# Mutations in a nanobody against a bacterial zinc ribbon domain-containing protein

The nanobody covered a surface of loops and helices on its target, a bacterial zinc ribbon domain-containing protein. CDR1 and CDR2 reached across an N-terminal loop and neighbouring helices bearing methionines and aromatic residues, while CDR3 lay against segments near both ends of the target chain.

Target sequence: MSTNTATCESCSMPIETGRYCEYCTDEYGALQDFDTRFAAMVSWQQRSNPGQSRAEAEAQTREFMSGMPAWRDHPALR

Starting nanobody: QVQLVESGGGVVQPGRSLRLSCAASGFTGIIAYEGWYRQAPGKQRELVASIHIFLDVINYADSVKGRFTISRDNSKNTMYLQMNSLKPEDTAVYYCATGDSGSYDNYLYWGQGTQVTVSS

Computed backbone of the complex, before any changes:
């Protein structure tokens, strides 16, 4: 594996082609809209951290998405 | 700049266990993807285990399933690889790799590696 392994612009998963990984795209290969991707990530945060409040899960997810190229300029994160 | 430091490698007999650690610092966002890779002499670097904290994704190489476990301590930004039932075939330099959500480069960052040697 080369030292220049590209990562998904939505979530940082390593990818081989394109800009987005299979987890962040719909069945047509297009990037999911913000609300869909945000809800999925919050839901996973809550399942993975049972003691975490919804507010904490949402805050962490917003912080993560605010750094990602696909989302950092999105109006919902201003 | 992101720095990753692996530790916990060593020389052990077959059947024994080791626990590798990967400590991350210098990141500007959240580290969501974390992976352990290994490279044996004369071979290409291969994925051993990976985890993503915002996706329902945990992966293991077939050769380590049931023996190795990846885990993470979010409070310390530290990832672990528990390696049980070690075999001579597990001998390699082990590297951790991560993404940083605050980075403009969209590439994985890599540690310098820690040597694991399994020999009788």
């Amino acid at each position: 594996m080369s030292t220049n392994t590209a990562t998904c612009e939505s979530c940082s998963m390593p990818i081989e082609t394109g800009r987005y990984c299979e987890y962040c795209t719909d069945e047509y290969g297009a990037l999911q809209d913000f609300d869909t991707r945000f809800a999925a990530m919050v839901s996973w945060q809550q399942r993975s951290n049972p003691g975490q409040s919804r507010a904490e899960a949402e805050a962490q997810t917003r912080e993560f998405m605010s750094g990602m190229p696909a989302w950092r300029d999105h109006p919902a994160l201003r | 700049q992101v720095q990753l430091v692996e530790s916990g490698g060593g020389v052990v007999q077959p059947g024994r266990s080791l626990r590798l650690s990967c400590a991350a610092s210098g990141f500007t966002g959240i580290i969501a993807y974390e992976g352990w890779y290994r490279q044996a002499p004369g071979k290409q670097r291969e994925l051993v285990a990976s985890i993503h904290i915002f996706l329902d994704v945990i992966n293991y190489a077939d050769s380590v399933k049931g023996r190795f476990t990846i885990s993470r301590d979010n409070s310390k930004n530290t990832m672990y690889l528990q390696m049980n039932s070690l075999k001579p075939e597990d001998t390699a330099v082990y590297y951790c790799a991560t993404g940083d959500s605050g980075s403009y480069d969209n590439y994985l960052y890599w540690g310098q590696g820690t040597q694991v040697t399994v020999s009788s």

All structures and effects on binding described here were computed, not measured. Numbering runs sequentially along each chain and follows no antibody scheme. Each trial mutated the current lead, initially the starting nanobody.

Trial 1. L55->P replaced a CDR2 leucine that rested against target M13 and Y23 and hydrogen-bonded through its backbone to target W44. The predicted effect on binding was negative. Proline touched Y23 and W44 but lacked the hydrogen bond, and binder I53 and F54 also lost contacts. Its rigid ring and missing amide hydrogen probably disturbed the loop.

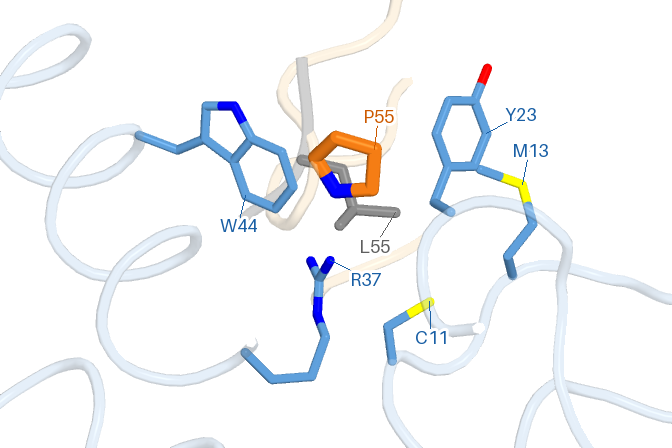
L55->P, with the old side chain in gray, the new one in orange, and target C11, M13, Y23, R37 and W44 in blue. Each close-up shows one of several predicted models, with close polar atoms joined by dashes; the text counts only contacts that most of the models share.

Trial 2. V57->P changed a CDR2 valine lying against target Y23. In the prediction, this was a non-event for binding, and the mutation was not kept. Proline only grazed Y23, and binder I53 lost its hydrogen bond to target Q45. New contacts from the nanobody framework to target M1 and T3 may have compensated.

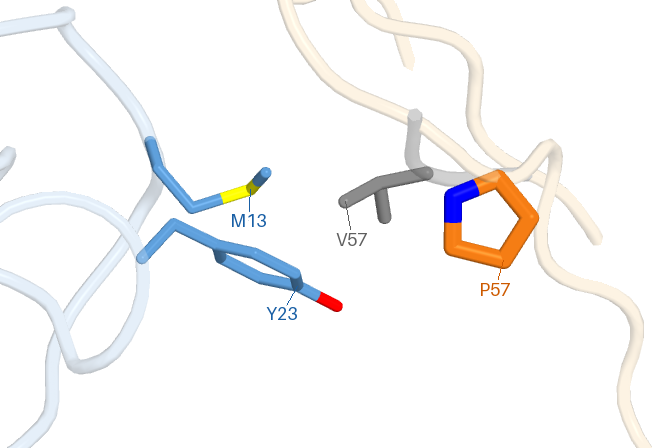
V57->P beside target M13 and Y23.

Trial 3. Y33->N exchanged the CDR1 tyrosine covering target M13 and P14 for a small amide. In this variant, the binder's modelled hold on the target was far weaker. Asparagine touched target S12 and M13 and hydrogen-bonded to the S12 backbone, but no longer reached P14. A polar bond was apparently a poor substitute for a broad ring over two nonpolar residues.

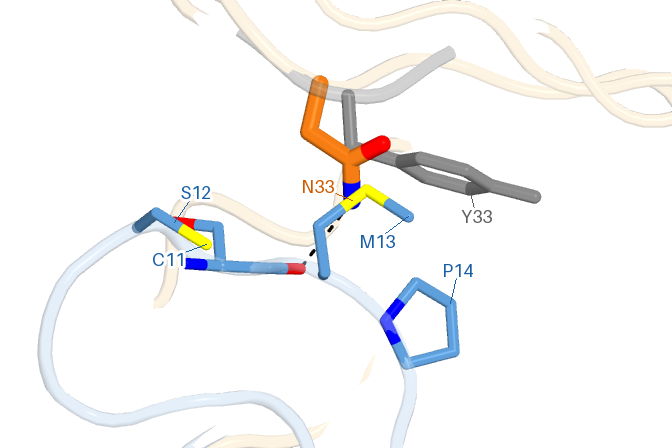
Y33->N with target C11, S12, M13 and P14.

Trial 4. Y107->P altered a CDR3 tyrosine that lay along target N4, T5 and A6. As a result, predicted affinity was neither gained nor lost, and tyrosine stayed. Proline made only glancing contacts, and the backbone pairing of binder N106 and L108 with target T7 and T5 disappeared. New hydrogen bonds from N106 to target T7 and C8 may have offset this.

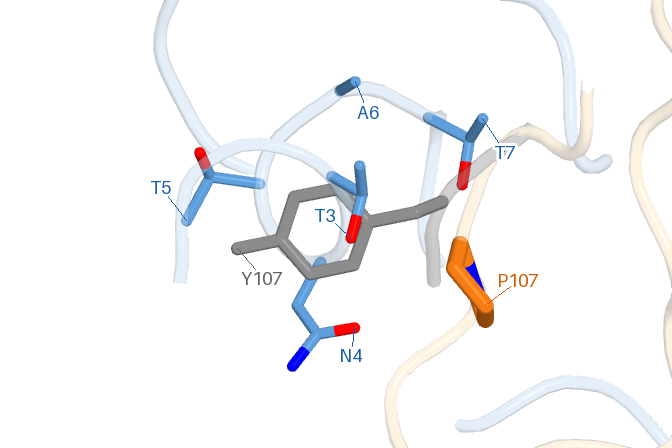
Y107->P alongside target T3 through T7.

Trial 5. G102->Q added a side chain to a CDR3 glycine that just brushed target G67. The computed effect on binding was neutral, and the current lead kept its glycine. Glutamine made the same faint contact, suggesting that the added amide found no partner.

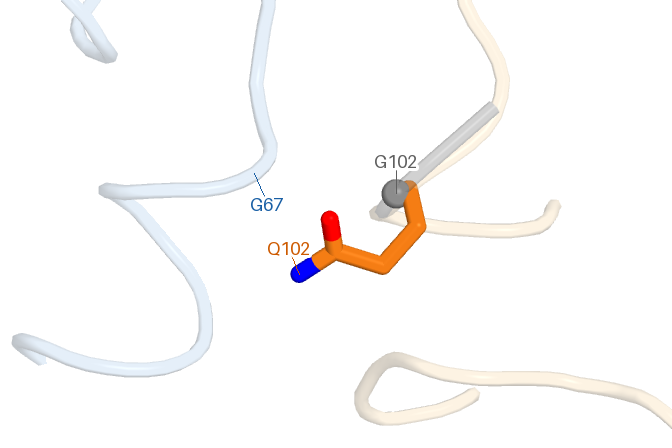
G102->Q near target G67.

Trial 6. Y33->S put serine in place of the CDR1 ring over target M13 and P14. As modelled, this was a large loss for binding. The variant could not be placed on the target reliably, so its contacts were unknown. Together with the asparagine result, it suggested that small polar residues could not replace tyrosine's packing surface.

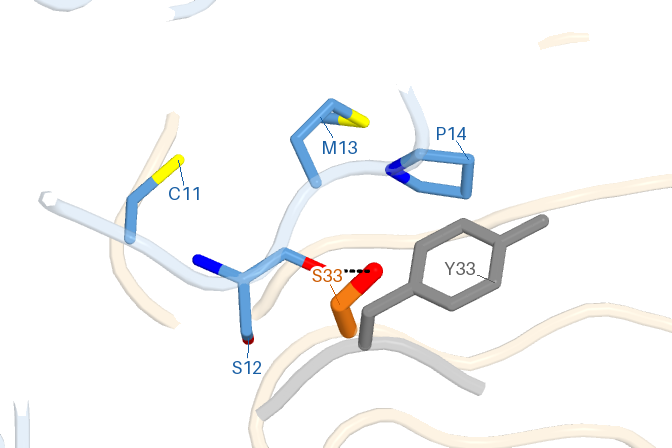
Y33->S with target C11 through P14.

Trial 7. I53->S replaced a CDR2 isoleucine whose backbone hydrogen-bonded to target Q45. The binder's predicted hold on the target was stronger, and this variant became the current lead. Serine kept the bond, while binder H52 gained a backbone hydrogen bond to target W44 and binder D56 formed a salt bridge with target R47. The small polar side chain probably let the surrounding loop settle against the helix.

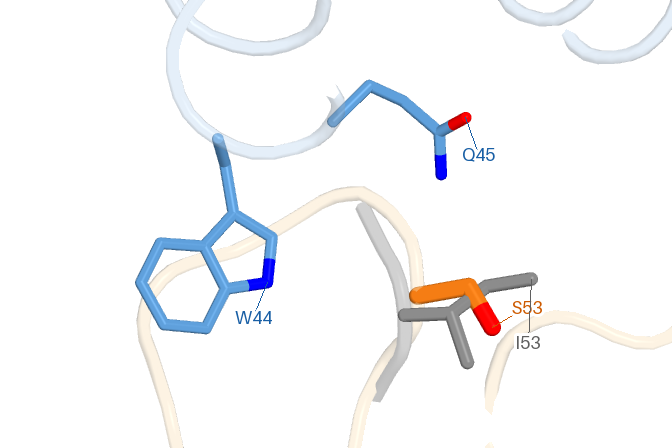
I53->S next to target W44 and Q45.

Trial 8. S53->V changed that serine, with its backbone bond to target Q45, to valine. As a result, predicted affinity toward the target was lost. Valine's backbone bonded to both target W44 and Q45, so the contacts did not explain the decline. Like isoleucine, valine is nonpolar and branches next to the backbone, which may have suited this loop poorly.

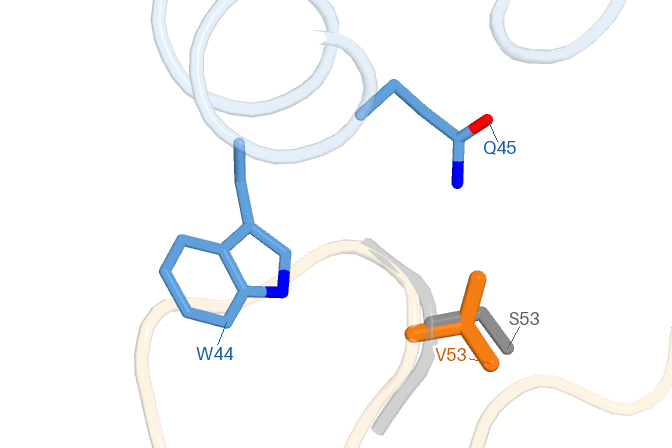
S53->V next to target W44 and Q45.

Trial 9. N106->G removed the side chain of a CDR3 residue whose backbone hydrogen-bonded to target T7. The effect on predicted binding was neutral, and the mutation was not carried forward. Glycine preserved the bonds, as might be expected of a main-chain interaction. Binder Y104 gained hydrogen bonds to target T7 and C8, perhaps balancing the loss of the salt bridge from binder D56.

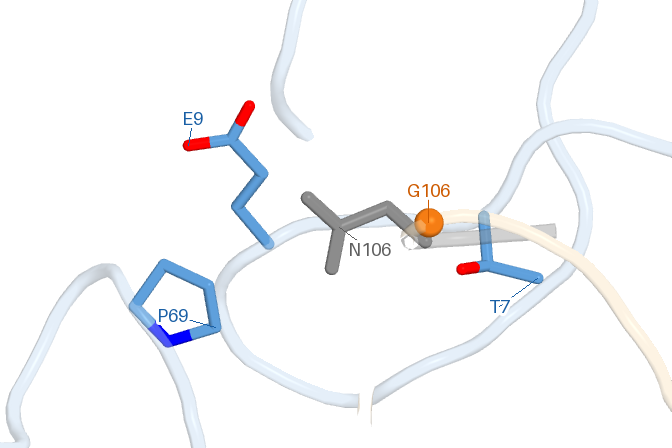
N106->G with target T7, E9 and P69.

Trial 10. L108->H replaced a CDR3 leucine that nestled among target T5, T7 and P14 and paired with the T5 backbone. By the prediction, this was a major loss for binding. Histidine made no stable contact with the target, and binder L55 and S101 lost packing too. The polar ring probably fitted the leucine's site badly enough to loosen other parts of the interface.

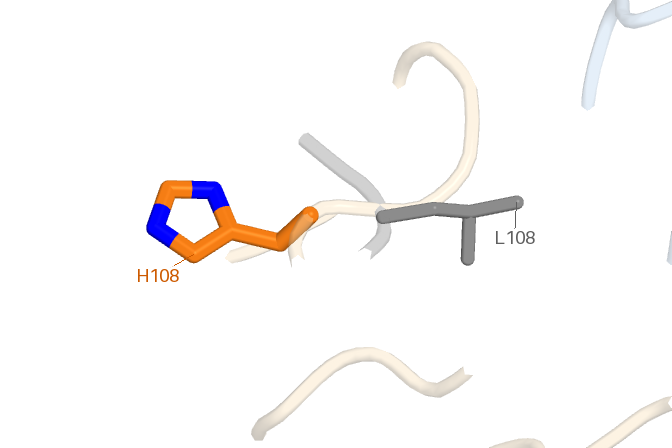
L108->H, with the old binder overlaid on the new pose.

Trial 11. L108->Y placed a larger, aromatic residue where leucine met target T5, T7 and P14. The variant's computed hold on the target was much weaker. Tyrosine touched the same residues and hydrogen-bonded to the target S12 backbone. However, binder N106 lost its backbone pairing with T7, and binder S101 left target G67 and M68, suggesting that the ring was accommodated at the expense of the rest of CDR3.

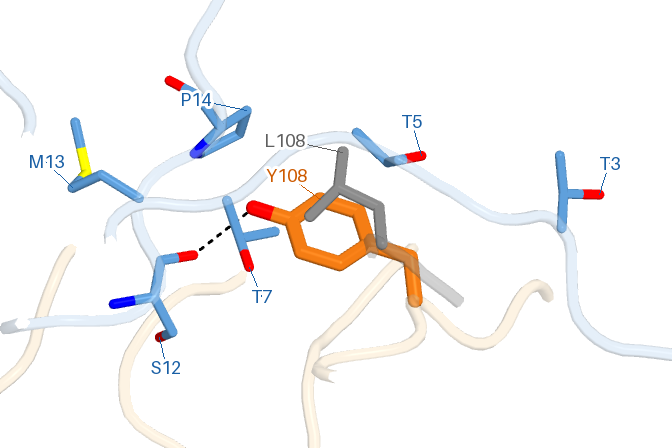
L108->Y among target T3, T5, T7, S12, M13 and P14.

Trial 12. D100->S changed a CDR3 aspartate that had no lasting contact with the target. Predicted affinity was gained as a result, and the mutation joined S53 in the current lead. The serine backbone hydrogen-bonded to target S12, binder G102 paired with the backbone of target G67, and binder H52 packed against target C11. Removing an unpaired charge, which is costly to bury, may have let CDR3 approach more closely.

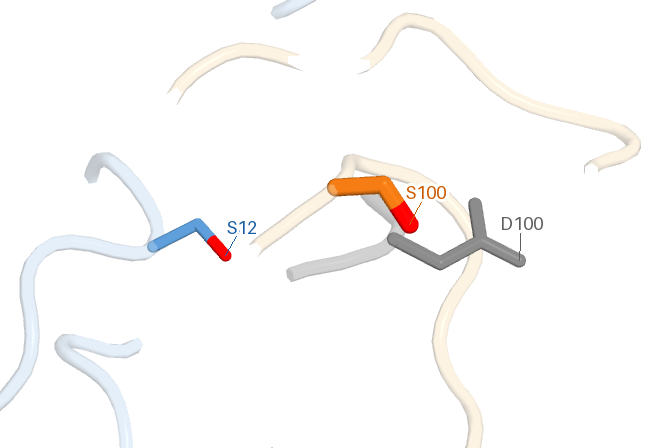
D100->S near target S12.

Trial 13. L55->I swapped in an isomer of the CDR2 leucine, which now touched target C11 and Y23 and bonded through its backbone to target W44. The modelled effect on binding was positive, and I55 entered the current lead. Isoleucine kept those contacts and added target M13, which binder V57 ceased to touch. Its shape probably fitted this nonpolar patch better while preserving the backbone bond that proline had lacked.

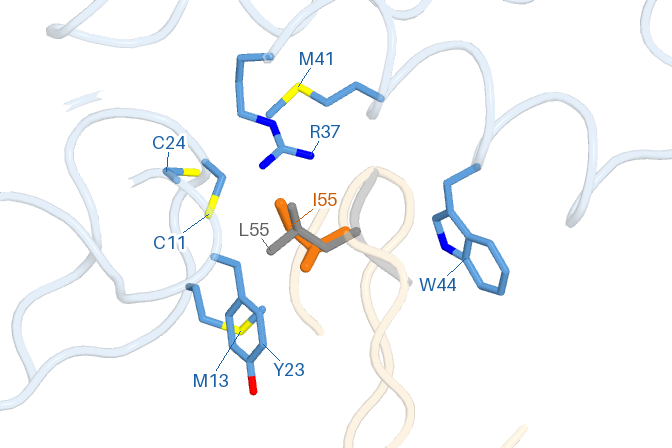
L55->I among target residues including C11, M13, Y23 and W44.

Trial 14. L108->K introduced a positive charge where leucine sat against target T5, T7 and P14. In the model, this amounted to a severe loss for binding. Lysine found no steady partner, and the nanobody shifted, making new contacts with target W44 and S48 while binder Y33 left P14 and binder S101 left target G67 and M68. The site appeared to need a nonpolar side chain of about leucine's size.

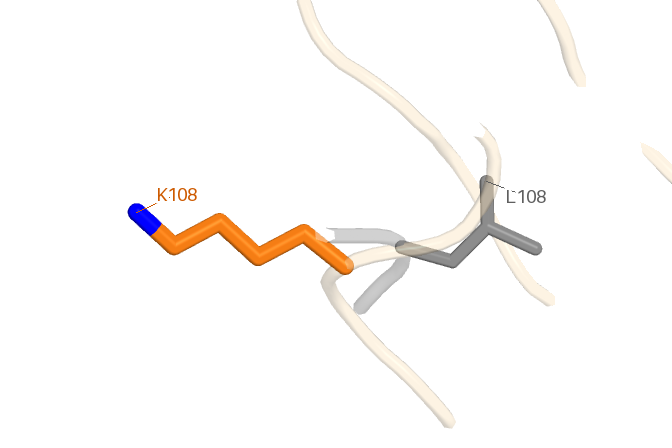
L108->K, with the old binder overlaid on the new pose.

Trial 15. F54->V shrank the CDR2 phenylalanine lodged among target M41, Q45, Q60, T61 and F64. In this variant, the predicted hold on the target was far weaker. Valine reached only M41 and F64, and binder H52, S53 and I55 lost their backbone bonds to target W44 and Q45. The ring probably both filled the space between the helices and anchored the loop.

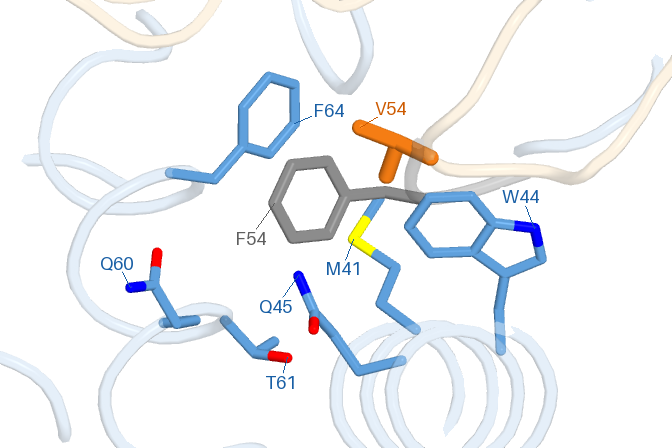
F54->V with target M41, W44, Q45, Q60, T61 and F64.

Trial 16. V57->P again replaced the valine against target Y23, this time in a binder carrying S53, I55 and S100. As a result, computed affinity fell. Proline still packed against Y23, so the contacts offered no explanation. The contrast with trial 2 suggested that tolerance for a rigid residue here depended on the rest of the binder.

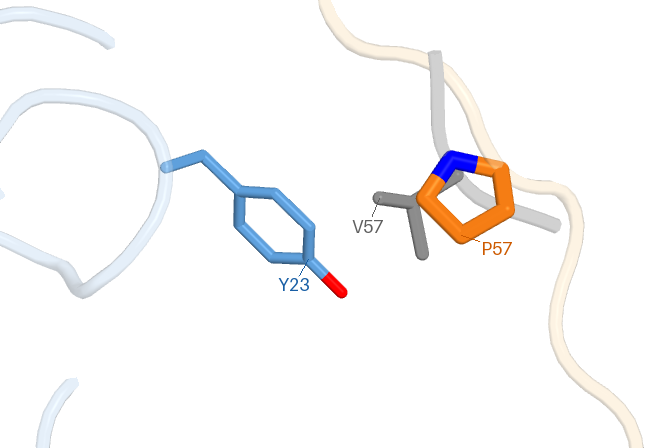
V57->P beside target Y23.

Trial 17. D56->L replaced the CDR2 aspartate that leaned on target W44 and formed a salt bridge with target R47. The predicted effect on binding was negative. Leucine retained the W44 contact but could not pair with arginine. The missing charge was a likely cause, although the bridge had disappeared without net cost amid other changes in trial 9.

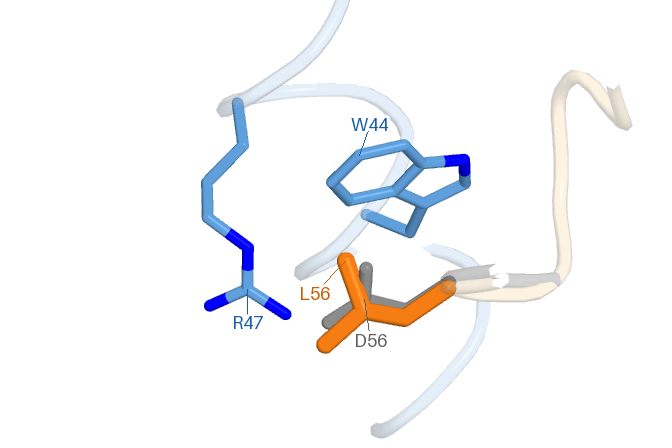
D56->L with target W44 and R47.

Trial 18. S53->I returned the starting isoleucine to the position where serine's backbone bonded to target Q45. As computed, this was a loss for binding. Isoleucine only skimmed target W44, Q45 and Q60, and the hydrogen bond was gone. This supported the inference that a branched nonpolar residue here hindered the seating of CDR2.

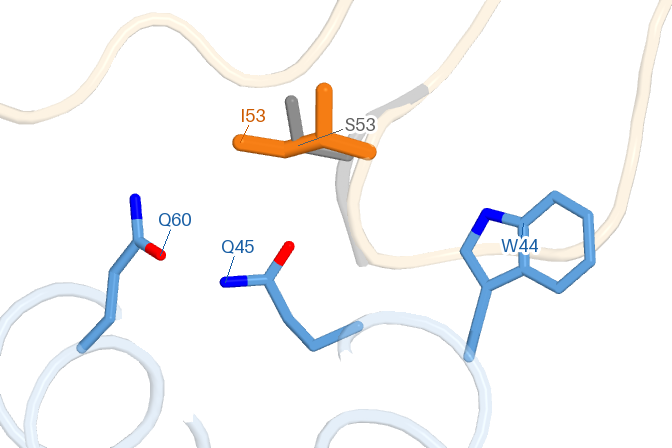
S53->I with target W44, Q45 and Q60.

Trial 19. F54->E put a carboxylate in place of the ring that met target M41, Q45, Q60, T61 and F64. The variant's modelled hold on the target was much weaker. No dependable pose emerged from which to read contacts. Like valine, glutamate lacked the broad aromatic surface, and its charge was probably ill suited to a site lined with methionine and phenylalanine.

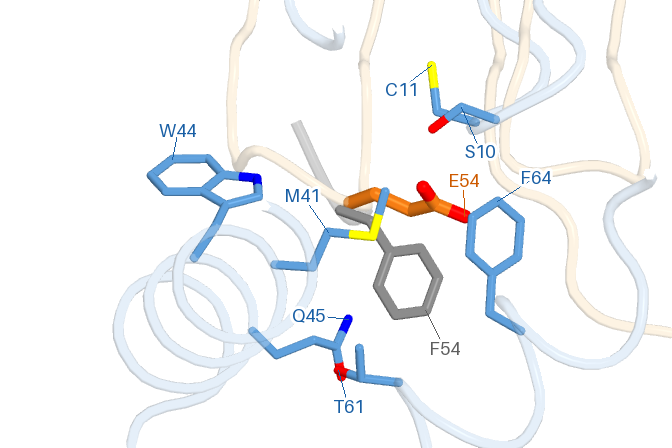
F54->E, laid onto the earlier design's pose, with target residues including M41, W44, Q45, T61 and F64.

The best design overall came from trial 13 and carried I53->S, L55->I and D100->S. Its interface was modelled with confidence, and its predicted binding was far better than that of the starting nanobody.

Final sequence: QVQLVESGGGVVQPGRSLRLSCAASGFTGIIAYEGWYRQAPGKQRELVASIHSFIDVINYADSVKGRFTISRDNSKNTMYLQMNSLKPEDTAVYYCATGSSGSYDNYLYWGQGTQVTVSS

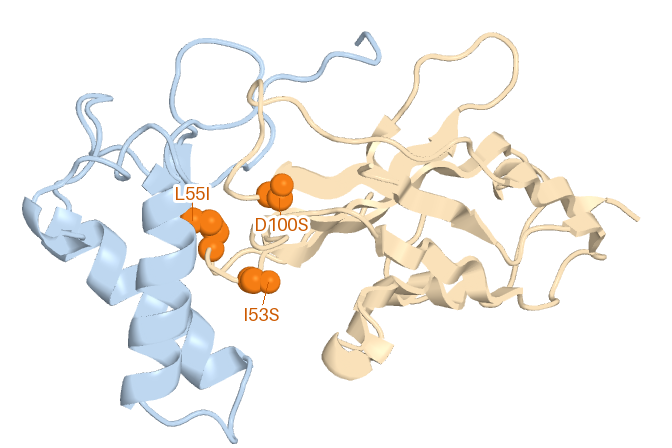
The whole final complex, with the target in pale blue, the binder in pale orange, and the side chains that differ from the start as orange spheres.

The predictions favored a binder anchored by nonpolar packing at positions 33, 54 and 108. Tyrosine at 33 covered target M13 and P14, phenylalanine at 54 sat between the helices bearing target M41 and F64, and leucine at 108 fitted against target T5, T7 and P14. Every replacement tried at these positions carried a large predicted cost.

Around those anchors, the models preferred small, uncharged serines at binder positions 53 and 100, which seemed to help the loops form backbone hydrogen bonds with the target. They also favored isoleucine at 55 against target C11, M13 and Y23, aspartate at 56 opposite target R47, and valine at 57. Binder positions 102, 106 and 107 each tolerated the one mutation tried. The predictions argued against small polar residues at 33, branched nonpolar ones at 53, a small or charged one at 54, proline at 55 or (in the later design) 57, leucine at 56, and rings or positive charge at 108.